# An antibody interface with a DUF7660 protein

The target was a DUF7660 domain-containing protein from Bacteroidota, possibly a single domain of it. Its site comprised several helical stretches, a polar loop and the C-terminus.

Target sequence: MVNQLYELKVTDRMSFIKFLDLLHQDLLEQPETWENKTLSDFLEALAAYTKDIQGYYDNTDANVDAEKAAWSTFADIFKGAKIYE

Starting antibody Fv: VH: QVQLVESGGGVVRPGRSLRLSCAASGFNFGYRWMNWVRQAPGKGLEWVAYINPLSGIIYYRDSVKGRFTISRDDSKNTLYLQMNSLRTEDTAVYYCARRISKNDDPSVYGGGLDVWGLGTTVTVSS VL: DIVMTQSPLSLSVTPGEPASISCRSSQSADESSGRNGVDWYLQKPGHSPQLLIYLDSNRASGVPDRFSGSGSGTEYTLKISRVEAEDVGVYYCMQKLGFQRTFGQGTKLEIK

Folding the sequences together gives this model.
């Protein structure tokens, strides 16, 4: 319904806090859209997606270096962990 | 009943474009990873691209990157493949395929393509 | 680029006898992640592919228990304990490694 989670630009600590609130609400309101609903599954997916995310950025020509810490990269990793398998 | 139906195939000259569609029914399309897989005449299967729910993750095989665009319209339960700058080696039957979800089988990690359409034929020739 | 090499490329089997098809990957899957591995598909003559085995050894719904999968690292095997006439077709492995998806070239199974 509302896609604020996917439209929010995450660029600093404050926008990352808002992002985490939206992600939490997304799980509560739309759990059927999540592949990784348990803490264990989500943490495993976080590790796996973080390992693989440079490949995604390269394949889509996003021009992002995953070795450089950024609030936006962390948000991308968390969003990916929702559905990564 | 779960069903995938491809359309939009045809015969075109090299350098031209086609748009393939895959109409989904019988399941929650907006929650599923979707794929395109192709098969050249007399040849094996070749994965082309996939897209996850809400278009959050997209990935292409190298040989089509920059020429093909996978997309979805969840309000119409339809998967698309826009194919630009077509080459003779793109000649194939194009299948759309659905990925298994943990919601169907909680033991699944990196699961397989459990539902396939019948395919639509693309022929690129002079 | 991952390359999946199937062997044999063709099998001719007497009904009731076992069959074995192998795939070798050019890159090892990381088994500790649980996300990388190999699926097996059957394409019967004139039909779309159908899933047999996913993530190395899990049988898809409705697949008879005479089909089994095994393997790790770079070597994967599909076994059919007793081949039946309905098993005719081309068998494909597909490796999943991160985002990469690569099919083997196929193994045609025929009845003698």
């Amino acid at each position: 319904m509302v896609n604020q989670l996917y439209e929010l630009k995450v660029t600093d600590r404050m926008s990352f806090i808002k992002f985490l609130d939206l992600l939490h609400q997304d799980l509560l309101e739309q759990p059927e859209t999540w592949e990784n609903k348990t803490l264990s599954d989500f943490l495993e997916a976080l590790a796996a997606y973080t390992k693989d995310i440079q490949g995604y950025y390269d394949n889509t020509d996003a021009n992002v270096d995953a070795e450089k810490a950024a609030w936006s990269t962390f948000a991308d990793i968390f969003k990916g962990a929702k559905i990564y398998e | 009943q779960v069903q995938l139906v491809e359309s939009g195939g045809g015969v075109v000259r090299p350098g031209r474009s086609l748009r393939l569609s895959c109409a989904a029914s019988g399941f929650n399309f907006g929650y599923r990873w979707m794929n395109w897989v192709r098969q050249a005449p007399g040849k094996g299967l070749e994965w082309v691209a996939y897209i996850n729910p809400l278009s959050g993750i997209i990935y292409y095989r190298d040989s089509v990157k920059g020429r093909f665009t996978i997309s979805r319209d969840d309000s119409k339960n339809t998967l698309y493949l826009q194919m630009n700058s077509l080459r003779t080696e793109d000649t194939a039957v194009y299948y759309c395929a659905r990925r298994i979800s943990k919601n169907d089988d909680p033991s699944v990690y990196g699961g397989g393509l459990d539902v396939w359409g019948l395919g639509t034929t693309v022929t690129v020739s002079s | 680029d991952i390359v999946m090499t199937q062997s044999p490329l063709s099998l001719s089997v007497t009904p009731g006898e076992p069959a074995s098809i192998s795939c070798r990957s050019s890159q090892s899957a990381d088994e500790s992640s649980g996300r990388n591995g190999v699926d097996w598909y059957l394409q019967k003559p004139g039909h779309s592919p159908q899933l047999l085995i996913y993530l190395d050894s899990n049988r898809a719904s409705g697949v008879p228990d005479r089909f089994s999968g095994s393997g790790s690292g770079t070597e994967y095997t599909l076994k059919i304990s007793r081949v039946e006439a309905e098993d005719v077709g081309v068998y494909y492995c597909m490796q999943k490694l991160g985002f990469q998806r690569t099919f083997g070239q196929g193994t045609k199974l025929e009845i003698k």

Binding was never measured; all structures and effects described here were computed predictions. Numbering runs sequentially along each chain, without an antibody scheme. Binder residues are labelled heavy or light, and unlabelled residues belong to the target. Each variant was made from, and compared with, the best sequence so far, called the working design.

## The light-chain loops and CDR-H1

With light R35→D, the binder was predicted to bind far less avidly. The arginine had lain against A45, A48, Y84 and E85 and hydrogen-bonded to the Y84 backbone. The variant could not be placed reliably and was dropped. Aspartate probably lacked the necessary reach and brought negative charge too near E85.

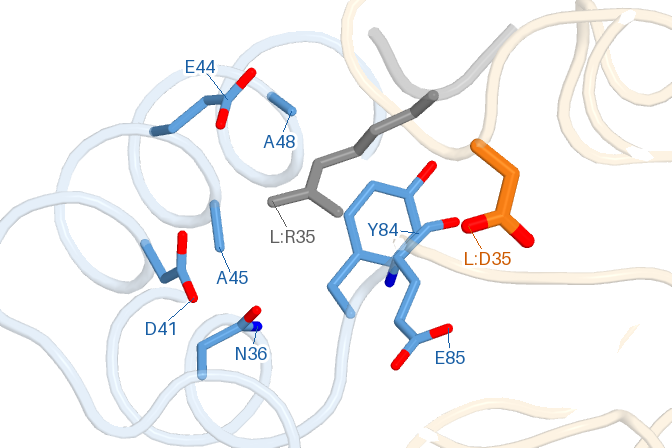
Light R35→D is overlaid on the earlier pose near A48, Y84 and E85, with the old side chain gray, the new one orange and target residues blue. The close-ups each come from a single predicted structure, whose polar contacts are dashed; the description keeps to bonds found in a majority of the models.

Taken alone, the light F99→L variant was expected to bind far more tightly, and it became the working design. Phenylalanine had touched Y49, D52, Y56 and Y84; leucine exchanged Y49 for G55 and kept the rest. Elsewhere, light R35 gained a hydrogen bond to the E85 backbone as heavy R99 lost one. A smaller hydrophobic group may have settled against the helix more easily than a rigid ring.

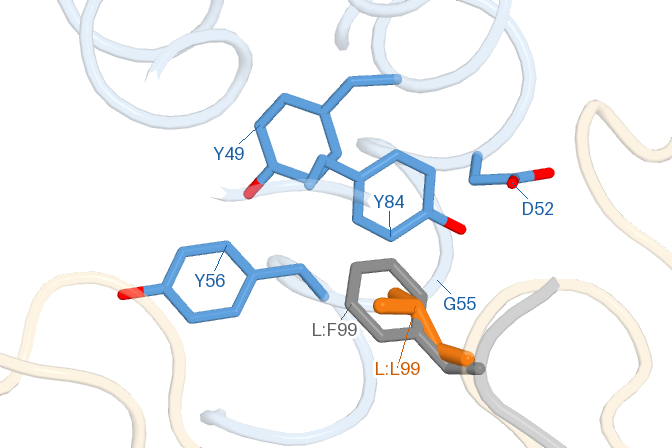
Light F99→L is shown among Y49, D52, G55, Y56 and Y84.

When it came to heavy Y31→R, predicted binding got much worse. Tyrosine had rested on E32 and T33, whereas arginine gave no dependable complex and was discarded. Despite the nearby glutamate, this position seemed to prefer an uncharged packing surface.

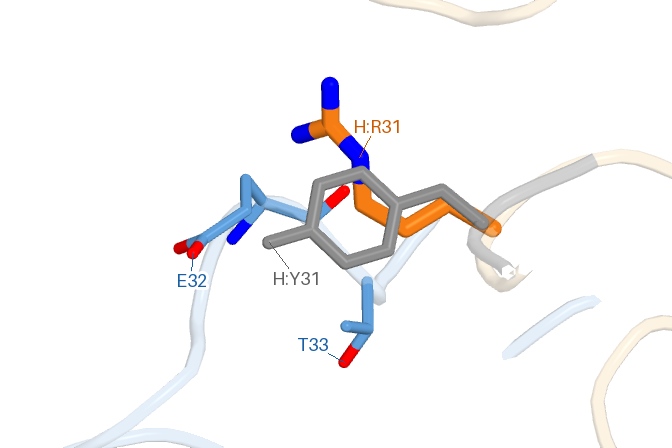
Heavy Y31→R is overlaid on the earlier pose beside E32 and T33.

## Around the target's C-terminal end

With heavy G56→I + heavy R99→K, the binder was modelled as binding more avidly, and both mutations were kept. In CDR-H2, glycine had only grazed Y56, while isoleucine reached Y6, K79 and I83. In CDR-H3, lysine preserved arginine's salt bridge to E85 without its packing, and heavy W33 gained a hydrogen bond to the I83 backbone. Added hydrophobic burial was a plausible cause, but neither mutation was tested separately.

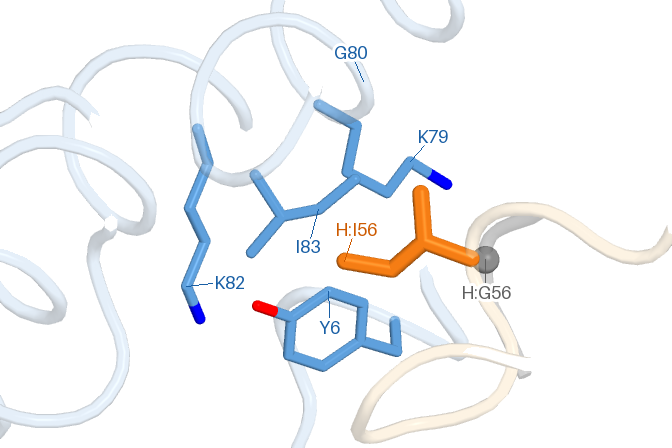
Heavy G56→I is shown with Y6, K79, G80, K82 and I83.

Taken as a pair, heavy K102→H + light R35→H was predicted to bind far less tightly than the working design and was rejected. The lysine had formed a salt bridge with D41 and hydrogen bonds with E35, N36 and E85. The arginine had paired with E44 and bonded to the Y84 and E85 backbones. No trustworthy pose remained. Histidine, shorter and mostly neutral, probably served this acidic surface poorly, though the loss could not be divided between the two mutations.

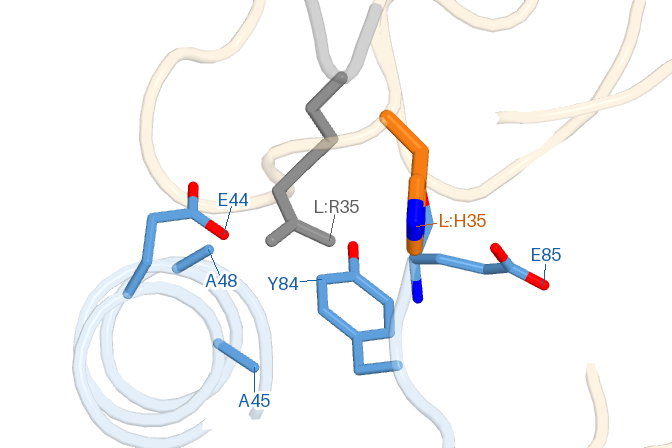
Light R35→H is superposed on the earlier pose near E44, A48, Y84 and E85.

As for light K96→S, computed binding got worse, so lysine stayed. This CDR-L3 residue had donated a hydrogen bond to the backbone of E85, the last residue of the target sequence. Serine made no lasting contact, presumably because it was too short.

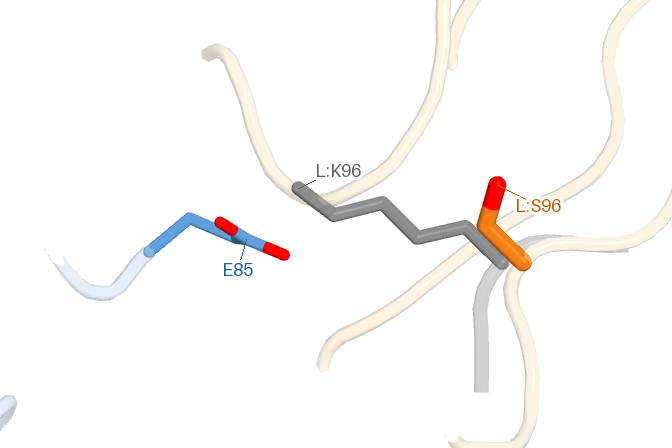
Light K96→S is shown beside E85.

With light K96→E, the binder was expected to bind far less avidly, and lysine again stayed. Where lysine had bonded to E85, glutamate left the whole docking uncertain. Comparison with serine suggested two costs: losing the bond, and bringing a negative charge toward an acidic terminus.

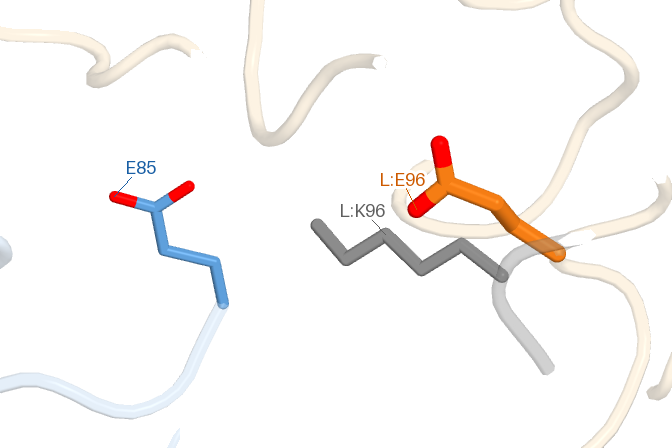
Light K96→E is shown with E85.

## The flanks of the site

On its own, the heavy I58→Y variant was predicted to bind about as tightly as the working design and was not adopted. Isoleucine had skimmed Y56, N59 and T60, and tyrosine leaned on T60. That contact was apparently too peripheral to matter much.

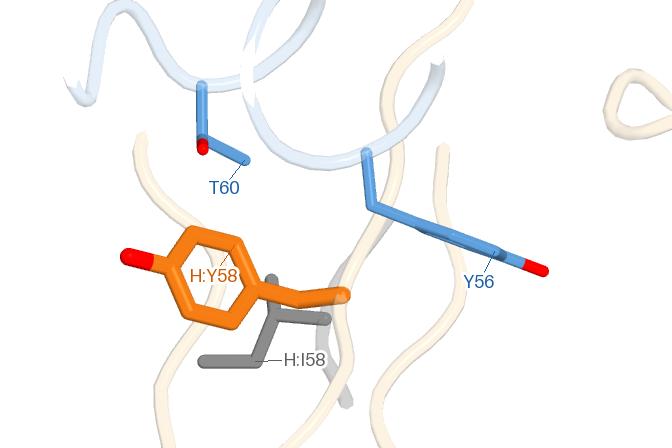
Heavy I58→Y is shown near Y56 and T60.

When it came to heavy N103→L, modelled binding got much worse. This CDR-H3 asparagine had hydrogen-bonded to K37 and the E32 backbone. Leucine is similar in size, but its side chain can form neither bond, which may explain why no convincing complex emerged. Asparagine was retained.

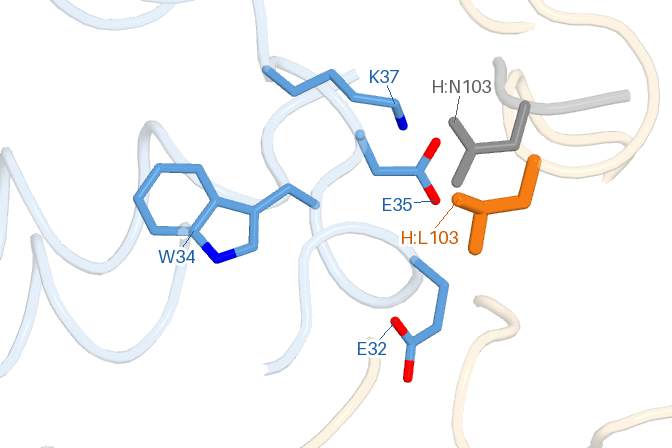
Heavy N103→L is shown among E32, W34, E35 and K37.

With heavy Y59→G + light L99→V, the binder was predicted to bind far less avidly, and neither mutation was kept. The tyrosine had covered Y56 and N59, and the leucine D52, G55, Y56 and Y84. The variant had no reliable placement. Both changes probably thinned the packing around Y56, but this variant alone could not separate their effects.

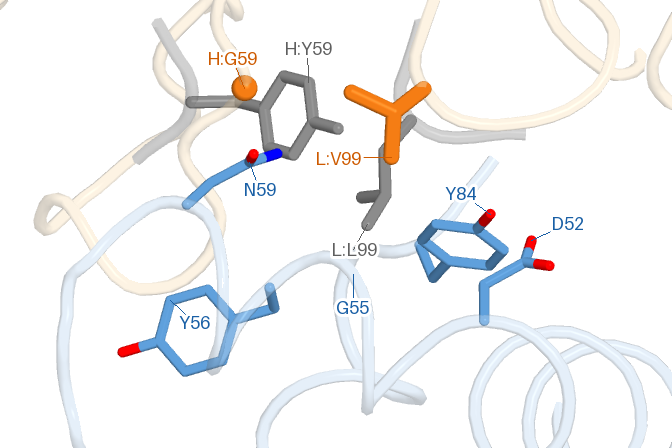
Heavy Y59→G + light L99→V is shown with D52, G55, Y56, N59 and Y84.

## CDR-H2 and neighbouring CDR-H1

Taken alone, the heavy L54→E variant was expected to bind more tightly, and it became the working design. Both side chains lay against Y6, so the contacts did not explain the gain. Glutamate may have been better suited to a partly exposed position, or drawn toward nearby K82, although no salt bridge appeared.

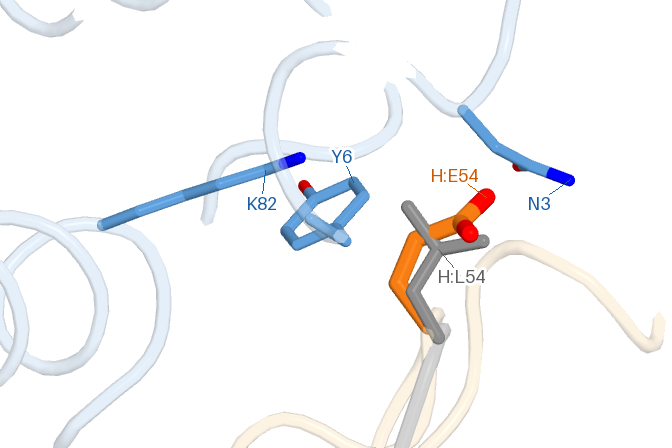
Heavy L54→E is shown near N3, Y6 and K82.

As for heavy N52→S, predicted binding got better, and serine was carried forward. It touched I83 just as asparagine had, while heavy W33 gained contact with Y84 and heavy P53 with I83. The smaller residue seemingly let its neighbours approach the target more closely.

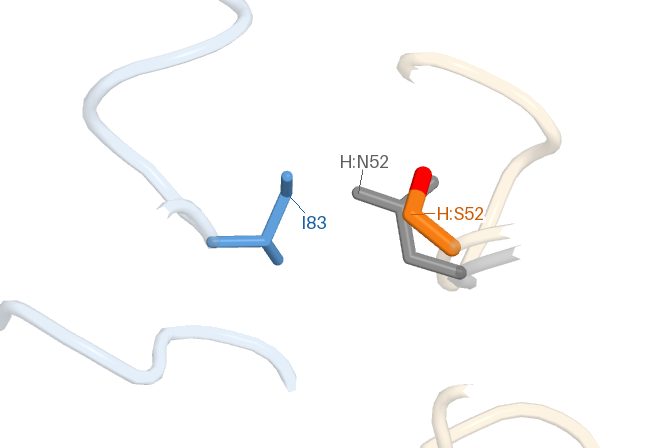
Heavy N52→S is shown against I83.

With heavy P53→Y, the binder was modelled as binding less avidly, so proline remained. Tyrosine kept proline's contact with I83, added T33 and E35, and hydrogen-bonded to E35. These additions did not account for the decline. Proline's restricted backbone may have held the loop in a shape worth more than the extra contacts.

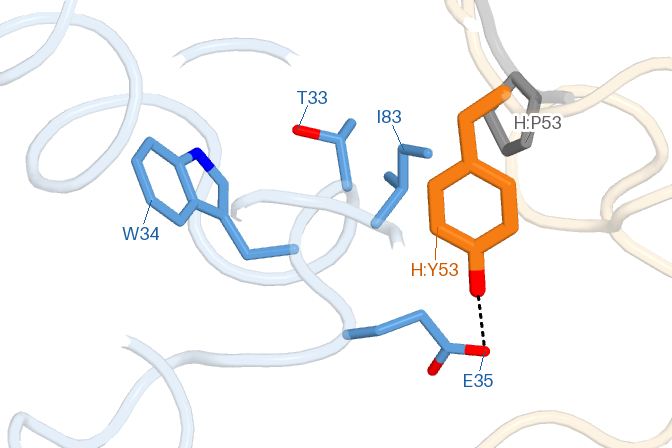
Heavy P53→Y is shown with T33, W34, E35 and I83.

By itself, the heavy I58→M variant was predicted to bind about as tightly as the working design and was set aside. Like isoleucine, methionine only brushed Y56, N59 and T60. Heavy I56 and heavy I57 gained contacts with Y56, while heavy N103 lost its bond to the E32 backbone. Together with the tyrosine result, this suggested a tolerant position.

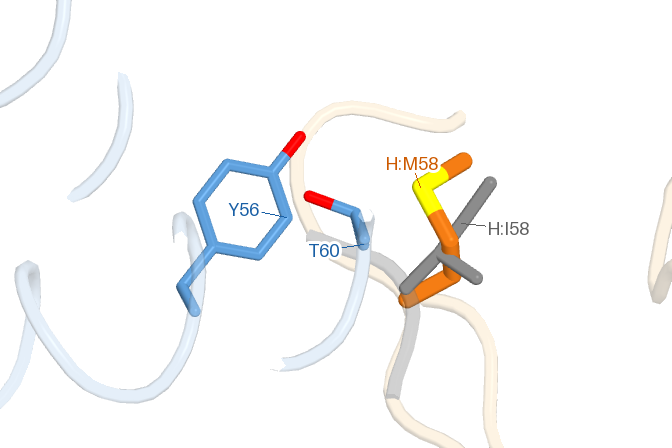
Heavy I58→M is shown beside Y56 and T60.

When it came to heavy Y31→L, computed binding stayed roughly where it was, and the working design kept tyrosine. Leucine held the contact with T33 but gave up E32. The aromatic ring thus appeared dispensable, and arginine's earlier loss more likely reflected its own charge or shape.

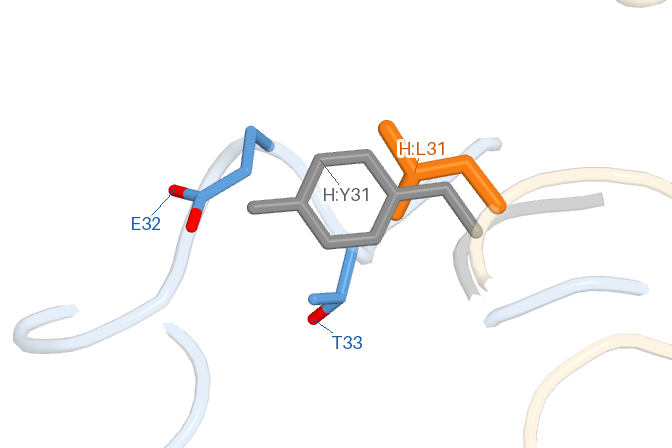
Heavy Y31→L is shown next to E32 and T33.

With heavy Y59→G alone, the binder was expected to bind far less avidly, and the mutation was rejected. Tyrosine had lain across Y56 and N59, whereas glycine scarcely reached N59. Heavy Y50 and heavy I57 picked up contacts with Y56, but light L99 lost Y84. The neighbours apparently could not replace the ring. Its removal might also have sufficed for the earlier paired loss, leaving the effect of light L99→V unknown.

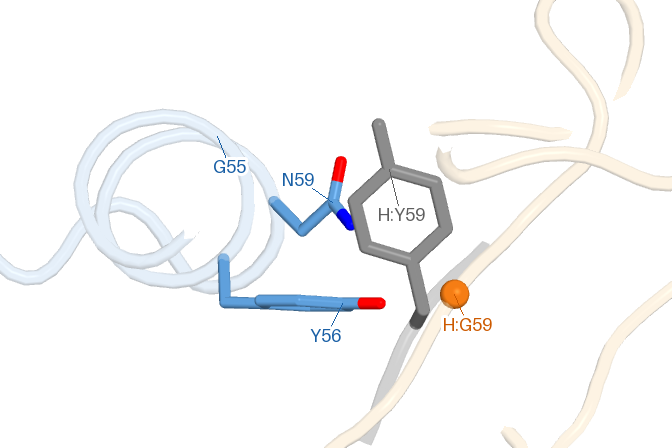
Heavy Y59→G is shown with G55, Y56 and N59.

Taken alone, the heavy S52→W variant was predicted to bind far less tightly than the working design, so serine stayed. Tryptophan extended beyond I83 to G80 and Y84. However, heavy W33 lost its bond to the I83 backbone and its contact with Y84, and heavy I56 came away from I83. Serine, asparagine and tryptophan ranked in order of increasing size from best to worst, suggesting that bulk here displaced useful neighbours.

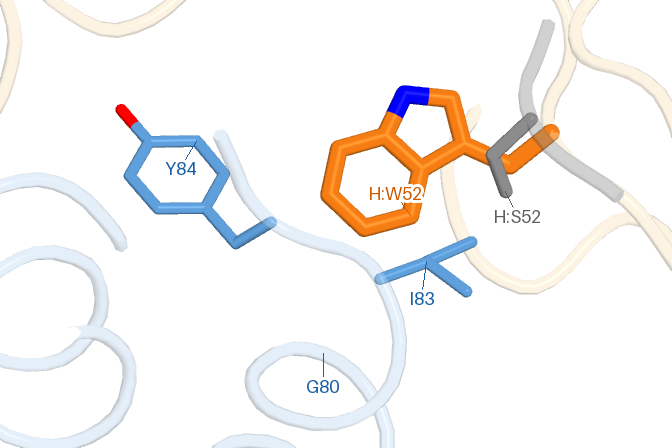
Heavy S52→W is shown among G80, I83 and Y84.

## The interface as a whole

The best design carried heavy N52→S + heavy L54→E + heavy G56→I + heavy R99→K + light F99→L. It was predicted to bind far better than the start, with a confidently modelled interface.

Final sequence: VH: QVQLVESGGGVVRPGRSLRLSCAASGFNFGYRWMNWVRQAPGKGLEWVAYISPESIIIYYRDSVKGRFTISRDDSKNTLYLQMNSLRTEDTAVYYCARKISKNDDPSVYGGGLDVWGLGTTVTVSS VL: DIVMTQSPLSLSVTPGEPASISCRSSQSADESSGRNGVDWYLQKPGHSPQLLIYLDSNRASGVPDRFSGSGSGTEYTLKISRVEAEDVGVYYCMQKLGLQRTFGQGTKLEIK

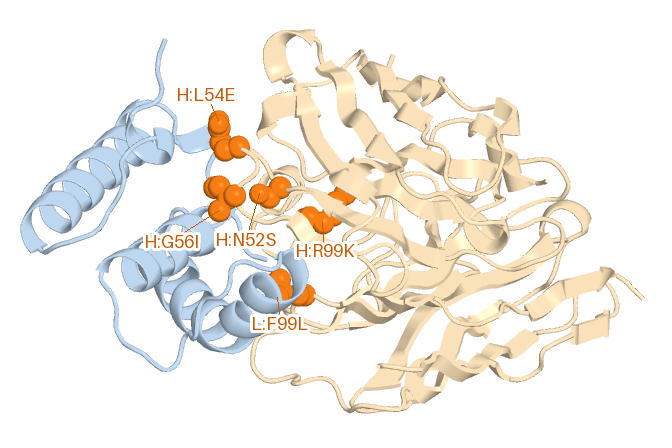
The final complex is shown with the target pale blue, the binder pale orange and side chains that differ from the start as orange spheres.

Along the acidic surface formed by D41, E44 and E85, the predictions favored long, positive side chains at light 35 and light 96. Lysines at heavy 99 and heavy 102 also formed salt bridges there, though neither position was varied alone. Beside E32 and K37, heavy 103 was better served by a hydrogen-bonding amide than by leucine.

Around I83 and Y84, the predictions favored a close fit: a small residue at heavy 52 and proline at heavy 53, with room for heavy W33 and heavy I56 to pack. Near Y56, they favored tyrosine at heavy 59 and leucine over phenylalanine at light 99. Glutamate suited heavy 54, heavy 58 was tolerant, and heavy 31 accepted tyrosine or leucine.

The changes to avoid were acidic residues facing E85, serine at light 96, arginine at heavy 31, large aromatics at heavy 52 or heavy 53, and removal of the ring at heavy 59.